Researcher: The binder, a 90-residue minibinder, covers a strand face and neighbouring loops of an Lrp/AsnC family transcriptional regulator from the TACK group.

The target is METGYILFSLKPGQKKDFILRIRKVKHVKEARLVLGNWDAIAKVEAEDVKELEKVFFNNIDKIPGLASSRLYIKACPRTRK

The starting binder is GVKTYEIKNFDDFLDLIVFALAKVMDNPNARYVLRFHTKNGDVIILITSEGDPLVIRAKPAGSEKIPDFKADYAKKFNFKNAYLEIEELQ

In silico complex, binder last:
């Protein structure tokens, strides 16, 4: 089981429609709007990294209203002083 | 307490932003302060949940504008010797 997070920037006026669409995507466990520098974040879970990438490229990257998106698979900070 | 991370590029910075967002998604009462230190100045970033939406509030110390984290980041941030302090507020 792999967990990933997707950070979204959306076209103007698309937040309400986008959040409803992303919450219907299989493998999306949670999605929240973000106020500030980004517009939304989604938590996705799949059996492995290949399936996470497939969901991202085939299902999420096609949702209307999206300006940009970025998939993060690693949730643990790797850099220490 | 406060944890400190070396930031060598924008990906290192985003990893910590996503880390804090993920923590607040899982626990809406959690609040994180990130203090991003660069040669161009410091940015204080508060990450919280306000009911439904997650919120990022950034305040650049000595700067007149909130940083545009989506633009050409090499031109906006100097990552040489940059580091970030992260703290969960309780």
């Amino acid at each position: 089981m792999e967990t990933g997070y997707i950070l979204f920037s959306l076209k103007p006026g698309q937040k309400k429609d986008f959040i409803l669409r992303i919450r219907k995507v299989k493998h999306v466990k949670e999605a929240r709007l973000v106020l500030g520098n980004w517009d939304a974040i989604a938590k996705v879970e799949a059996e492995d990294v290949k399936e996470l990438e497939k969901v991202f490229f085939n299902n999420i990257d096609k949702i209307p209203g999206l300006a940009s998106s970025r998939l993060y698979i690693k949730a643990c900070p790797r850099t220490r002083k | 307490g406060v944890k400190t991370y070396e930031i060598k590029n924008f990906d290192d910075f985003l990893d910590l932003i996503v880390f804090a967002l993920a923590k607040v998604m899982d626990n809406p009462n959690a609040r994180y302060v990130l203090r991003f230190h660069t040669k161009n100045g410091d940015v204080i970033i508060l990450i919280t949940s306000e009911g439904d939406p997650l919120v990022i509030r950034a305040k650049p110390a000595g700067s007149e504008k909130i940083p545009d984290f989506k633009a050409d980041y090499a031109k906006k941030f100097n990552f040489k010797n940059a580091y970030l302090e992260i703290e969960e507020l309780q």

Modeller: Its first helix lies across that face, and its fourth strand pairs with the target's L33 and L35. All structures and binding effects here are computed, not measured. Mutations are in the binder, and the residues they touch are the target's. Each mutant is compared with the reference, the best design so far.

Researcher: Loop residue P28 has no steady target contact. Does P to L at position 28 improve binding?

Modeller: Yes, it is predicted to, and this becomes the reference. The leucine packs against R32, probably covering the arginine's hydrocarbon stem, although binder S49 loses its hydrogen bond to that residue.

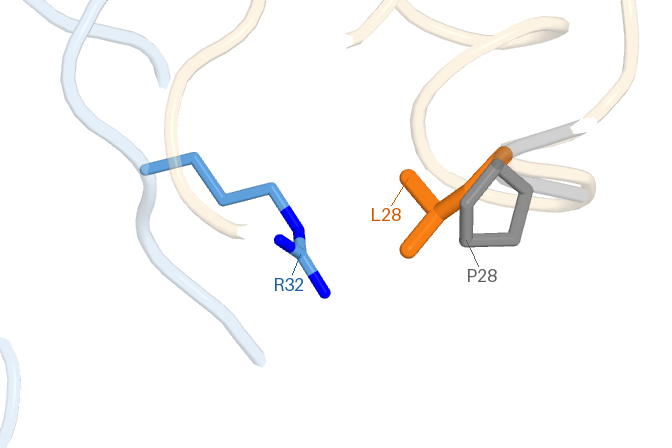
P to L at position 28 near R32, with the old side chain gray, the new one orange and target residues blue. The close-ups each come from a single predicted structure, whose polar contacts are dashed; the discussion ignores those that don't recur across predictions.

Researcher: I'm tempted to drop F to A at position 13, a first-helix residue without steady target contact. Would I miss a better binder?

Modeller: No, predicted binding declines. Alanine makes no steady contact either, so the ring may support the binder's own fold.

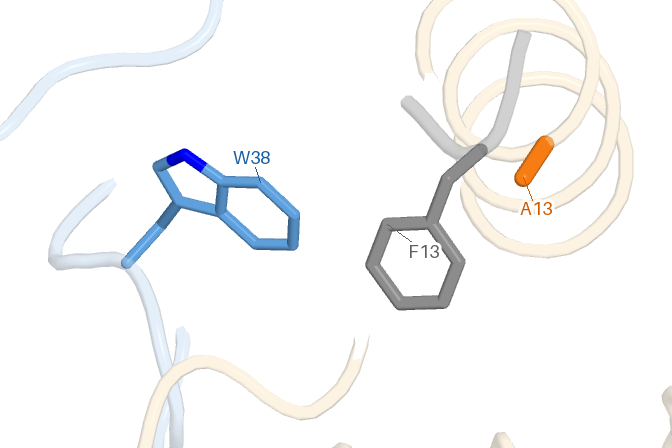
F to A at position 13, with target W38.

Researcher: Helix residue D11 forms a salt bridge with R70, D12 touches T79, and strand residue L54 lies against R32 while pairing with L33 and L35. Do D to S at position 11, D to Y at 12 and L to I at 54 together damage the interface?

Modeller: Yes, binding likely suffers badly. No reliable bound arrangement emerges, and the three effects cannot be separated.

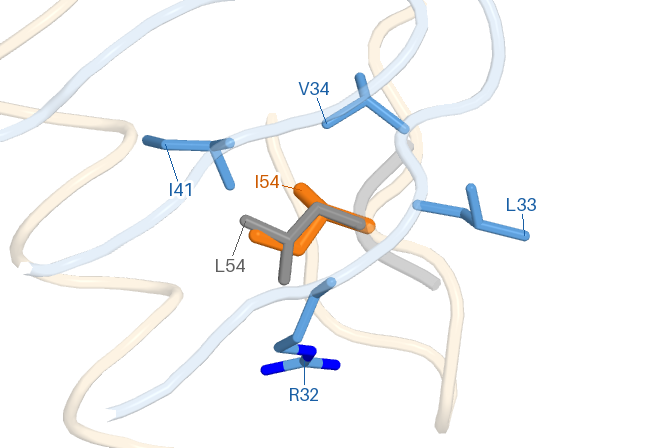
L to I at position 54, with target R32, L33, V34 and I41.

Researcher: Strand residue I56 rests on V34 and W38, its backbone bonded to L35. Does I to N at position 56 cost us anything?

Modeller: Yes, a large loss is predicted, with no trustworthy placement of the binder. A polar amide probably suits this greasy patch poorly.

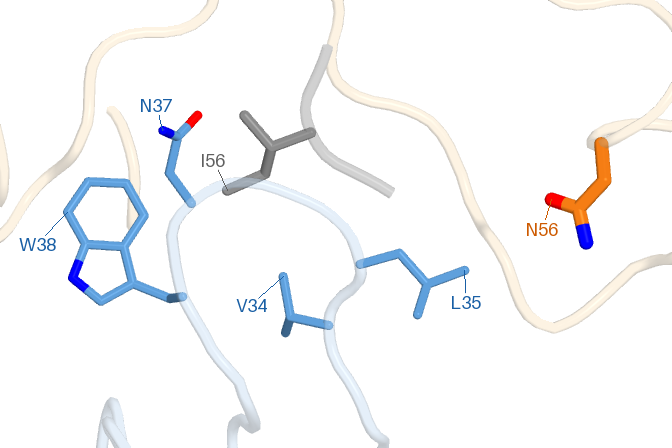
I to N at position 56, overlaid on the reference pose, with target V34, L35, N37 and W38.

Researcher: Helix residue F19 packs against A75 and P77. Is the mutant with F to K at position 19 a stronger binder?

Modeller: No, it is modelled as weaker. Lysine finds no steady partner, and binder L16 loses P77 as other contacts shift. That loop seems to prefer a nonpolar neighbour.

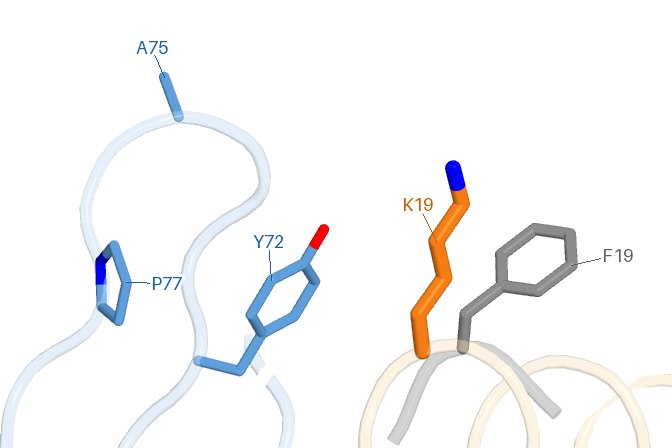
F to K at position 19, with target Y72, A75 and P77.

Researcher: Helix residue D15 grazes Y72, D26 bridges to K43 near the like-charged E30, and strand residue P53 touches L33 and L35. Do D to R at position 15, D to E at 26 and P to F at 53 improve binding?

Modeller: Yes, in the prediction, and all three enter the reference. Arginine packs on Y72, phenylalanine covers L33 and L35, and glutamate only brushes target Y5. Added packing may outweigh binder D52's lost bonds to R23 and R32, but no single mutation can take the credit.

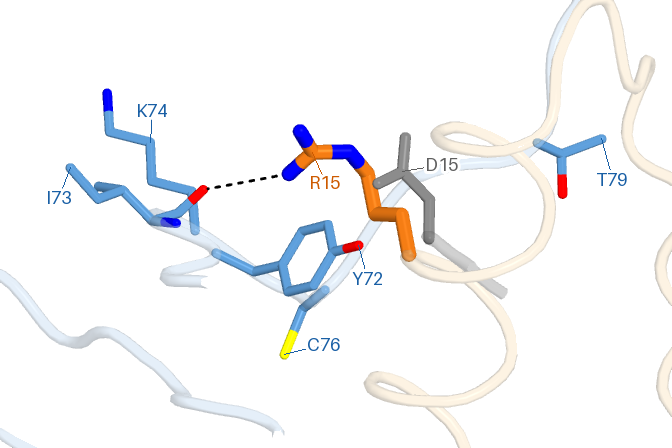
D to R at position 15, with target Y72, I73, K74, C76 and T79.

Researcher: The binder's first-strand Y5 lies along P77, R78 and T79. Would skipping Y to F at position 5 mean missing a better binder?

Modeller: No, it is expected to bind about the same, so the reference stays. The ring still meets P77 and R78, suggesting the hydroxyl adds little.

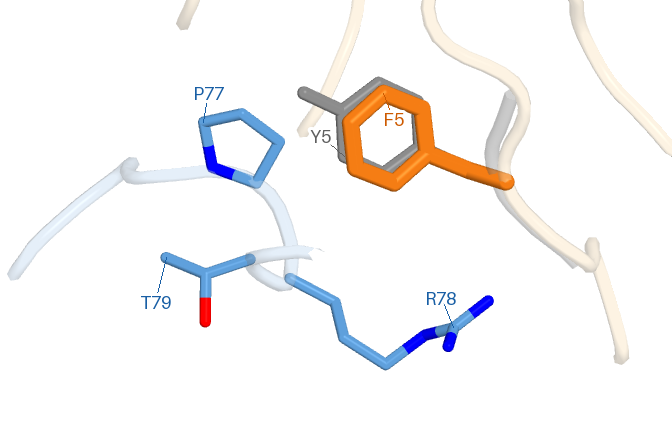
Y to F at position 5, with target P77, R78 and T79.

Researcher: Loop residue D52 now only skims R32 and L33. Can you tell me whether D to E at position 52 damages the interface?

Modeller: Yes, binding likely suffers. Glutamate skims the same pair, while binder L14 loses Y72 and I56 loses N37. The local contacts don't explain the decline.

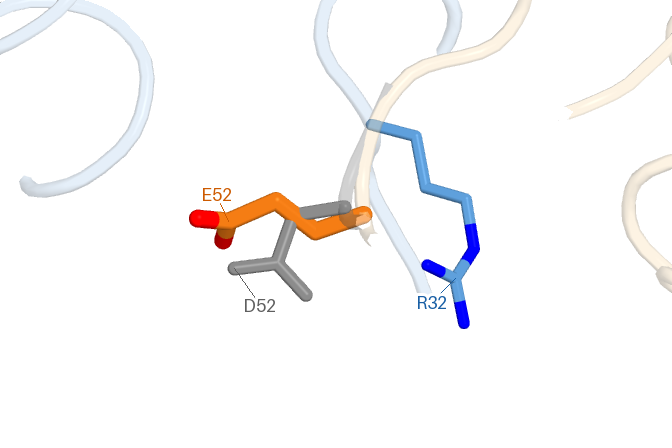
D to E at position 52, with target R32.

Researcher: L14 packs against W38, R70 and Y72. In the second helix, A71 touches W38 and A74 has no steady partner. Do L to E at position 14, A to E at 71 and A to V at 74 cost us binding?

Modeller: No, predicted binding holds, and the reference is unchanged. Both glutamates form salt bridges with R70, and E14 hydrogen-bonds to W38 and Y72. Valine stays clear of the target. The new bonds may only repay the cost of taking charges out of water.

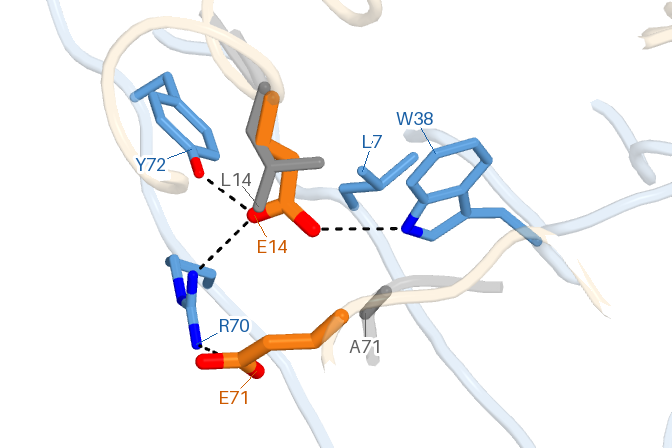
L to E at position 14 and A to E at 71, with target L7, W38, R70 and Y72.

Researcher: I56 contacts V34, N37 and W38 and pairs with L35. Does I to H at position 56 give a stronger binder?

Modeller: No, a far weaker one is predicted, with no dependable complex. Taken with asparagine, this suggests the site needs a nonpolar side chain that fits a strand.

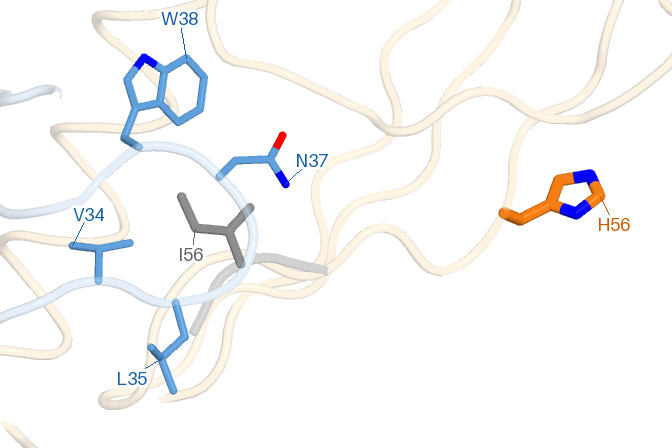
I to H at position 56, overlaid on the reference pose, with target V34, L35, N37 and W38.

Researcher: First-strand T4 hardly reaches T79 and R80. Does T to S at position 4 improve binding?

Modeller: No, it is computed as roughly neutral and isn't kept. Serine packs and hydrogen-bonds with R80, and the neighbouring backbones pair up, but contacts near the target's chain end may be too mobile to count.

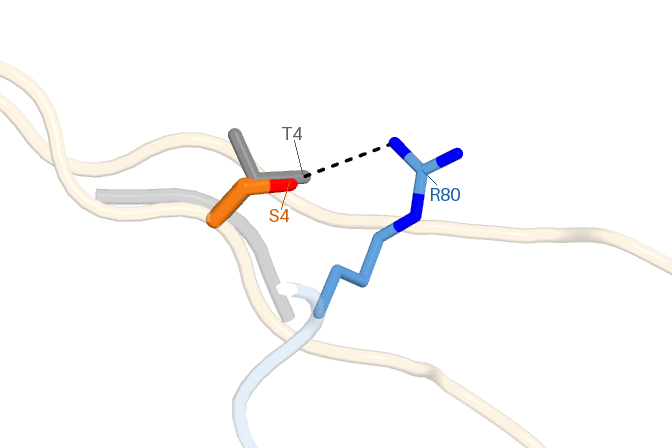
T to S at position 4, with target R80.

Researcher: L14 sits against W38, R70 and Y72. If I leave out L to E at position 14 on its own, do I miss a better binder?

Modeller: No, predicted binding is about the same, so leucine stays. Glutamate again touches L7, bonds to W38 and Y72, and bridges to R70. Polar bonding and leucine's packing seem an even trade here.

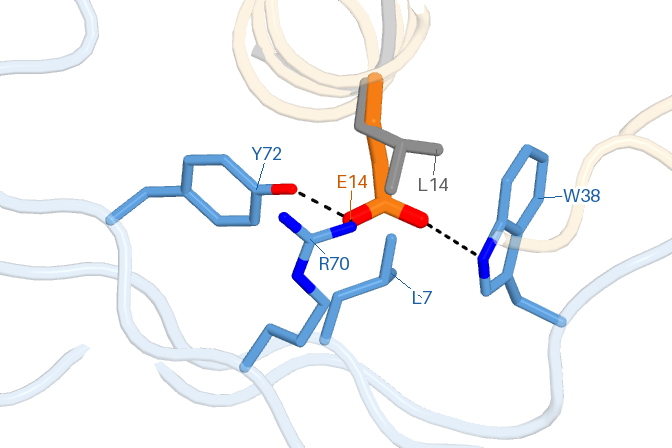
L to E at position 14, with target L7, W38, R70 and Y72.

Researcher: D11 hydrogen-bonds to Y72 in the reference. Does D to V at position 11 harm the interface?

Modeller: Yes, binding likely suffers. Valine just grazes R70, and binder L14 loses that arginine too. Removing a hydrogen-bonding acid beside a positive charge is a plausible cause.

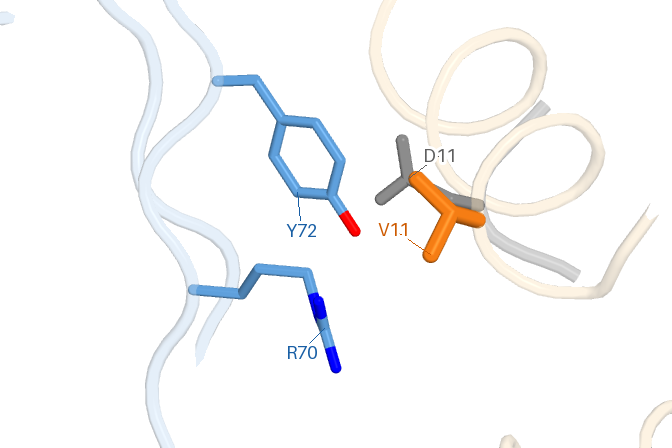
D to V at position 11, with target R70 and Y72.

Researcher: L54 lies against R32 within the paired strand, and the backbones of loop residues F69 and K70 bond to N37. Do L to F at position 54, F to W at 69 and K to N at 70 cost us anything?

Modeller: Yes, the predicted loss is large. Phenylalanine keeps the pairing and adds V34 and I41, but both loop bonds to N37 give way to simple contact. Crowding or those missing bonds could be responsible.

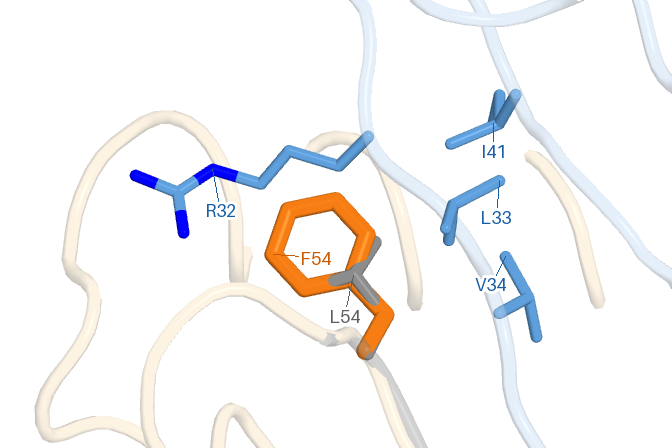
L to F at position 54, with target R32, L33, V34 and I41.

Researcher: F19 covers A75, C76 and P77, L54 touches R32, and F69 bonds to N37. Is the mutant with F to L at position 19, L to Y at 54 and F to Y at 69 stronger?

Modeller: No, it is modelled as much weaker. L19 retains only C76, Y54 reaches I41 and hydrogen-bonds to E30, and Y69 keeps its backbone bond. Every mutant replacing L54 fares badly, though none changes it alone.

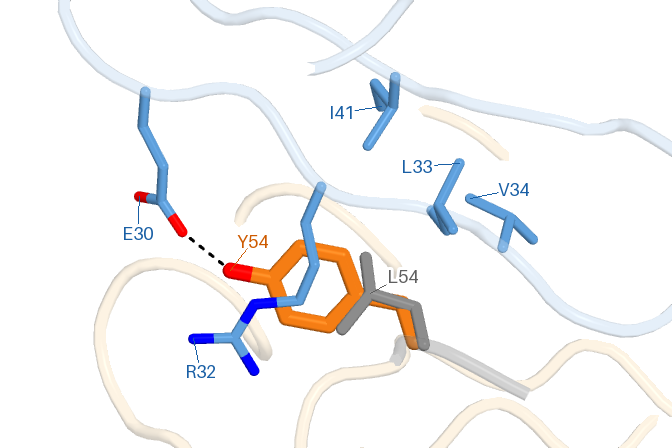
L to Y at position 54, with target E30, R32, L33, V34 and I41.

Researcher: Helix residue F10 packs against R70. Does F to Y at position 10 improve binding?

Modeller: Yes, it is predicted to, and becomes the reference. Tyrosine only brushes W38 and R70, but binder D72 gains a backbone bond to N37 and contact with W38. The benefit may be indirect, through the seating of the second helix.

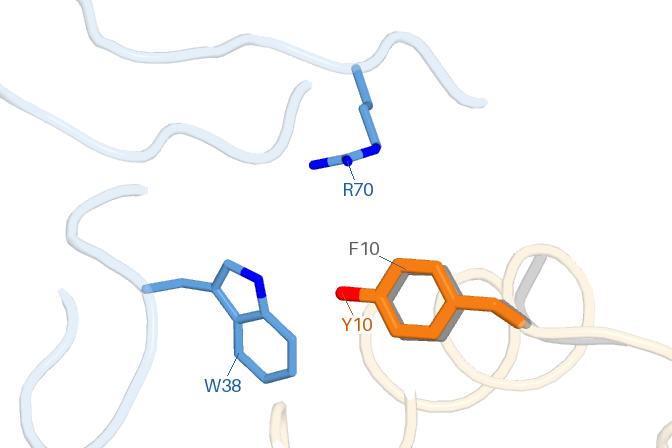
F to Y at position 10, with target W38 and R70.

Researcher: Binder Y5 now touches P77 and T79. Would dropping Y to F at position 5 from this round mean missing a better binder?

Modeller: No, computed binding barely changes, so tyrosine stays. Phenylalanine covers P77, R78 and T79, again suggesting the hydroxyl is dispensable.

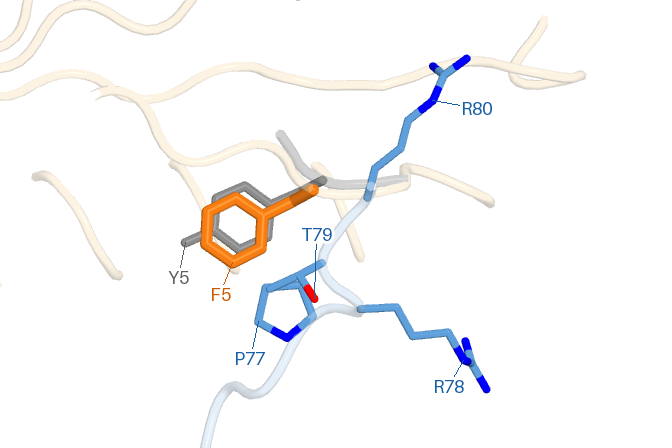
Y to F at position 5, with target P77, R78, T79 and R80.

Researcher: Which design is best overall?

Modeller: The one carrying Y10, R15, E26, L28 and F53. It is predicted to bind far better than the start, with a confidently modelled interface.

Its sequence is GVKTYEIKNYDDFLRLIVFALAKVMENLNARYVLRFHTKNGDVIILITSEGDFLVIRAKPAGSEKIPDFKADYAKKFNFKNAYLEIEELQ

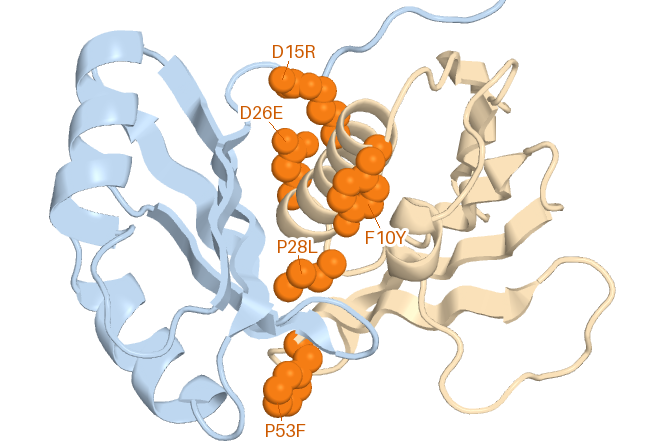
The final complex, with the target pale blue, the binder pale orange and side chains that differ from the start as orange spheres.

Researcher: What does this target want from a binder?

Modeller: The predictions favor a strand paired with target L33 and L35, with nonpolar I56 against V34 and W38, and probably leucine at 54. Binder L28 covers R32, while V18, L21 and M25 cover the sheet around target Y5 and I41. Tyrosine is favored at 10, and R15, E26 and F53 are supported only as a set. Position 14 accepts leucine or glutamate, and binder position 5 takes tyrosine or phenylalanine.

They disfavor polar residues at 56, lysine in place of F19, alanine in place of F13, valine in place of D11 and glutamate at 52. Extra hydrogen bonds and salt bridges alone do not reliably improve predicted binding.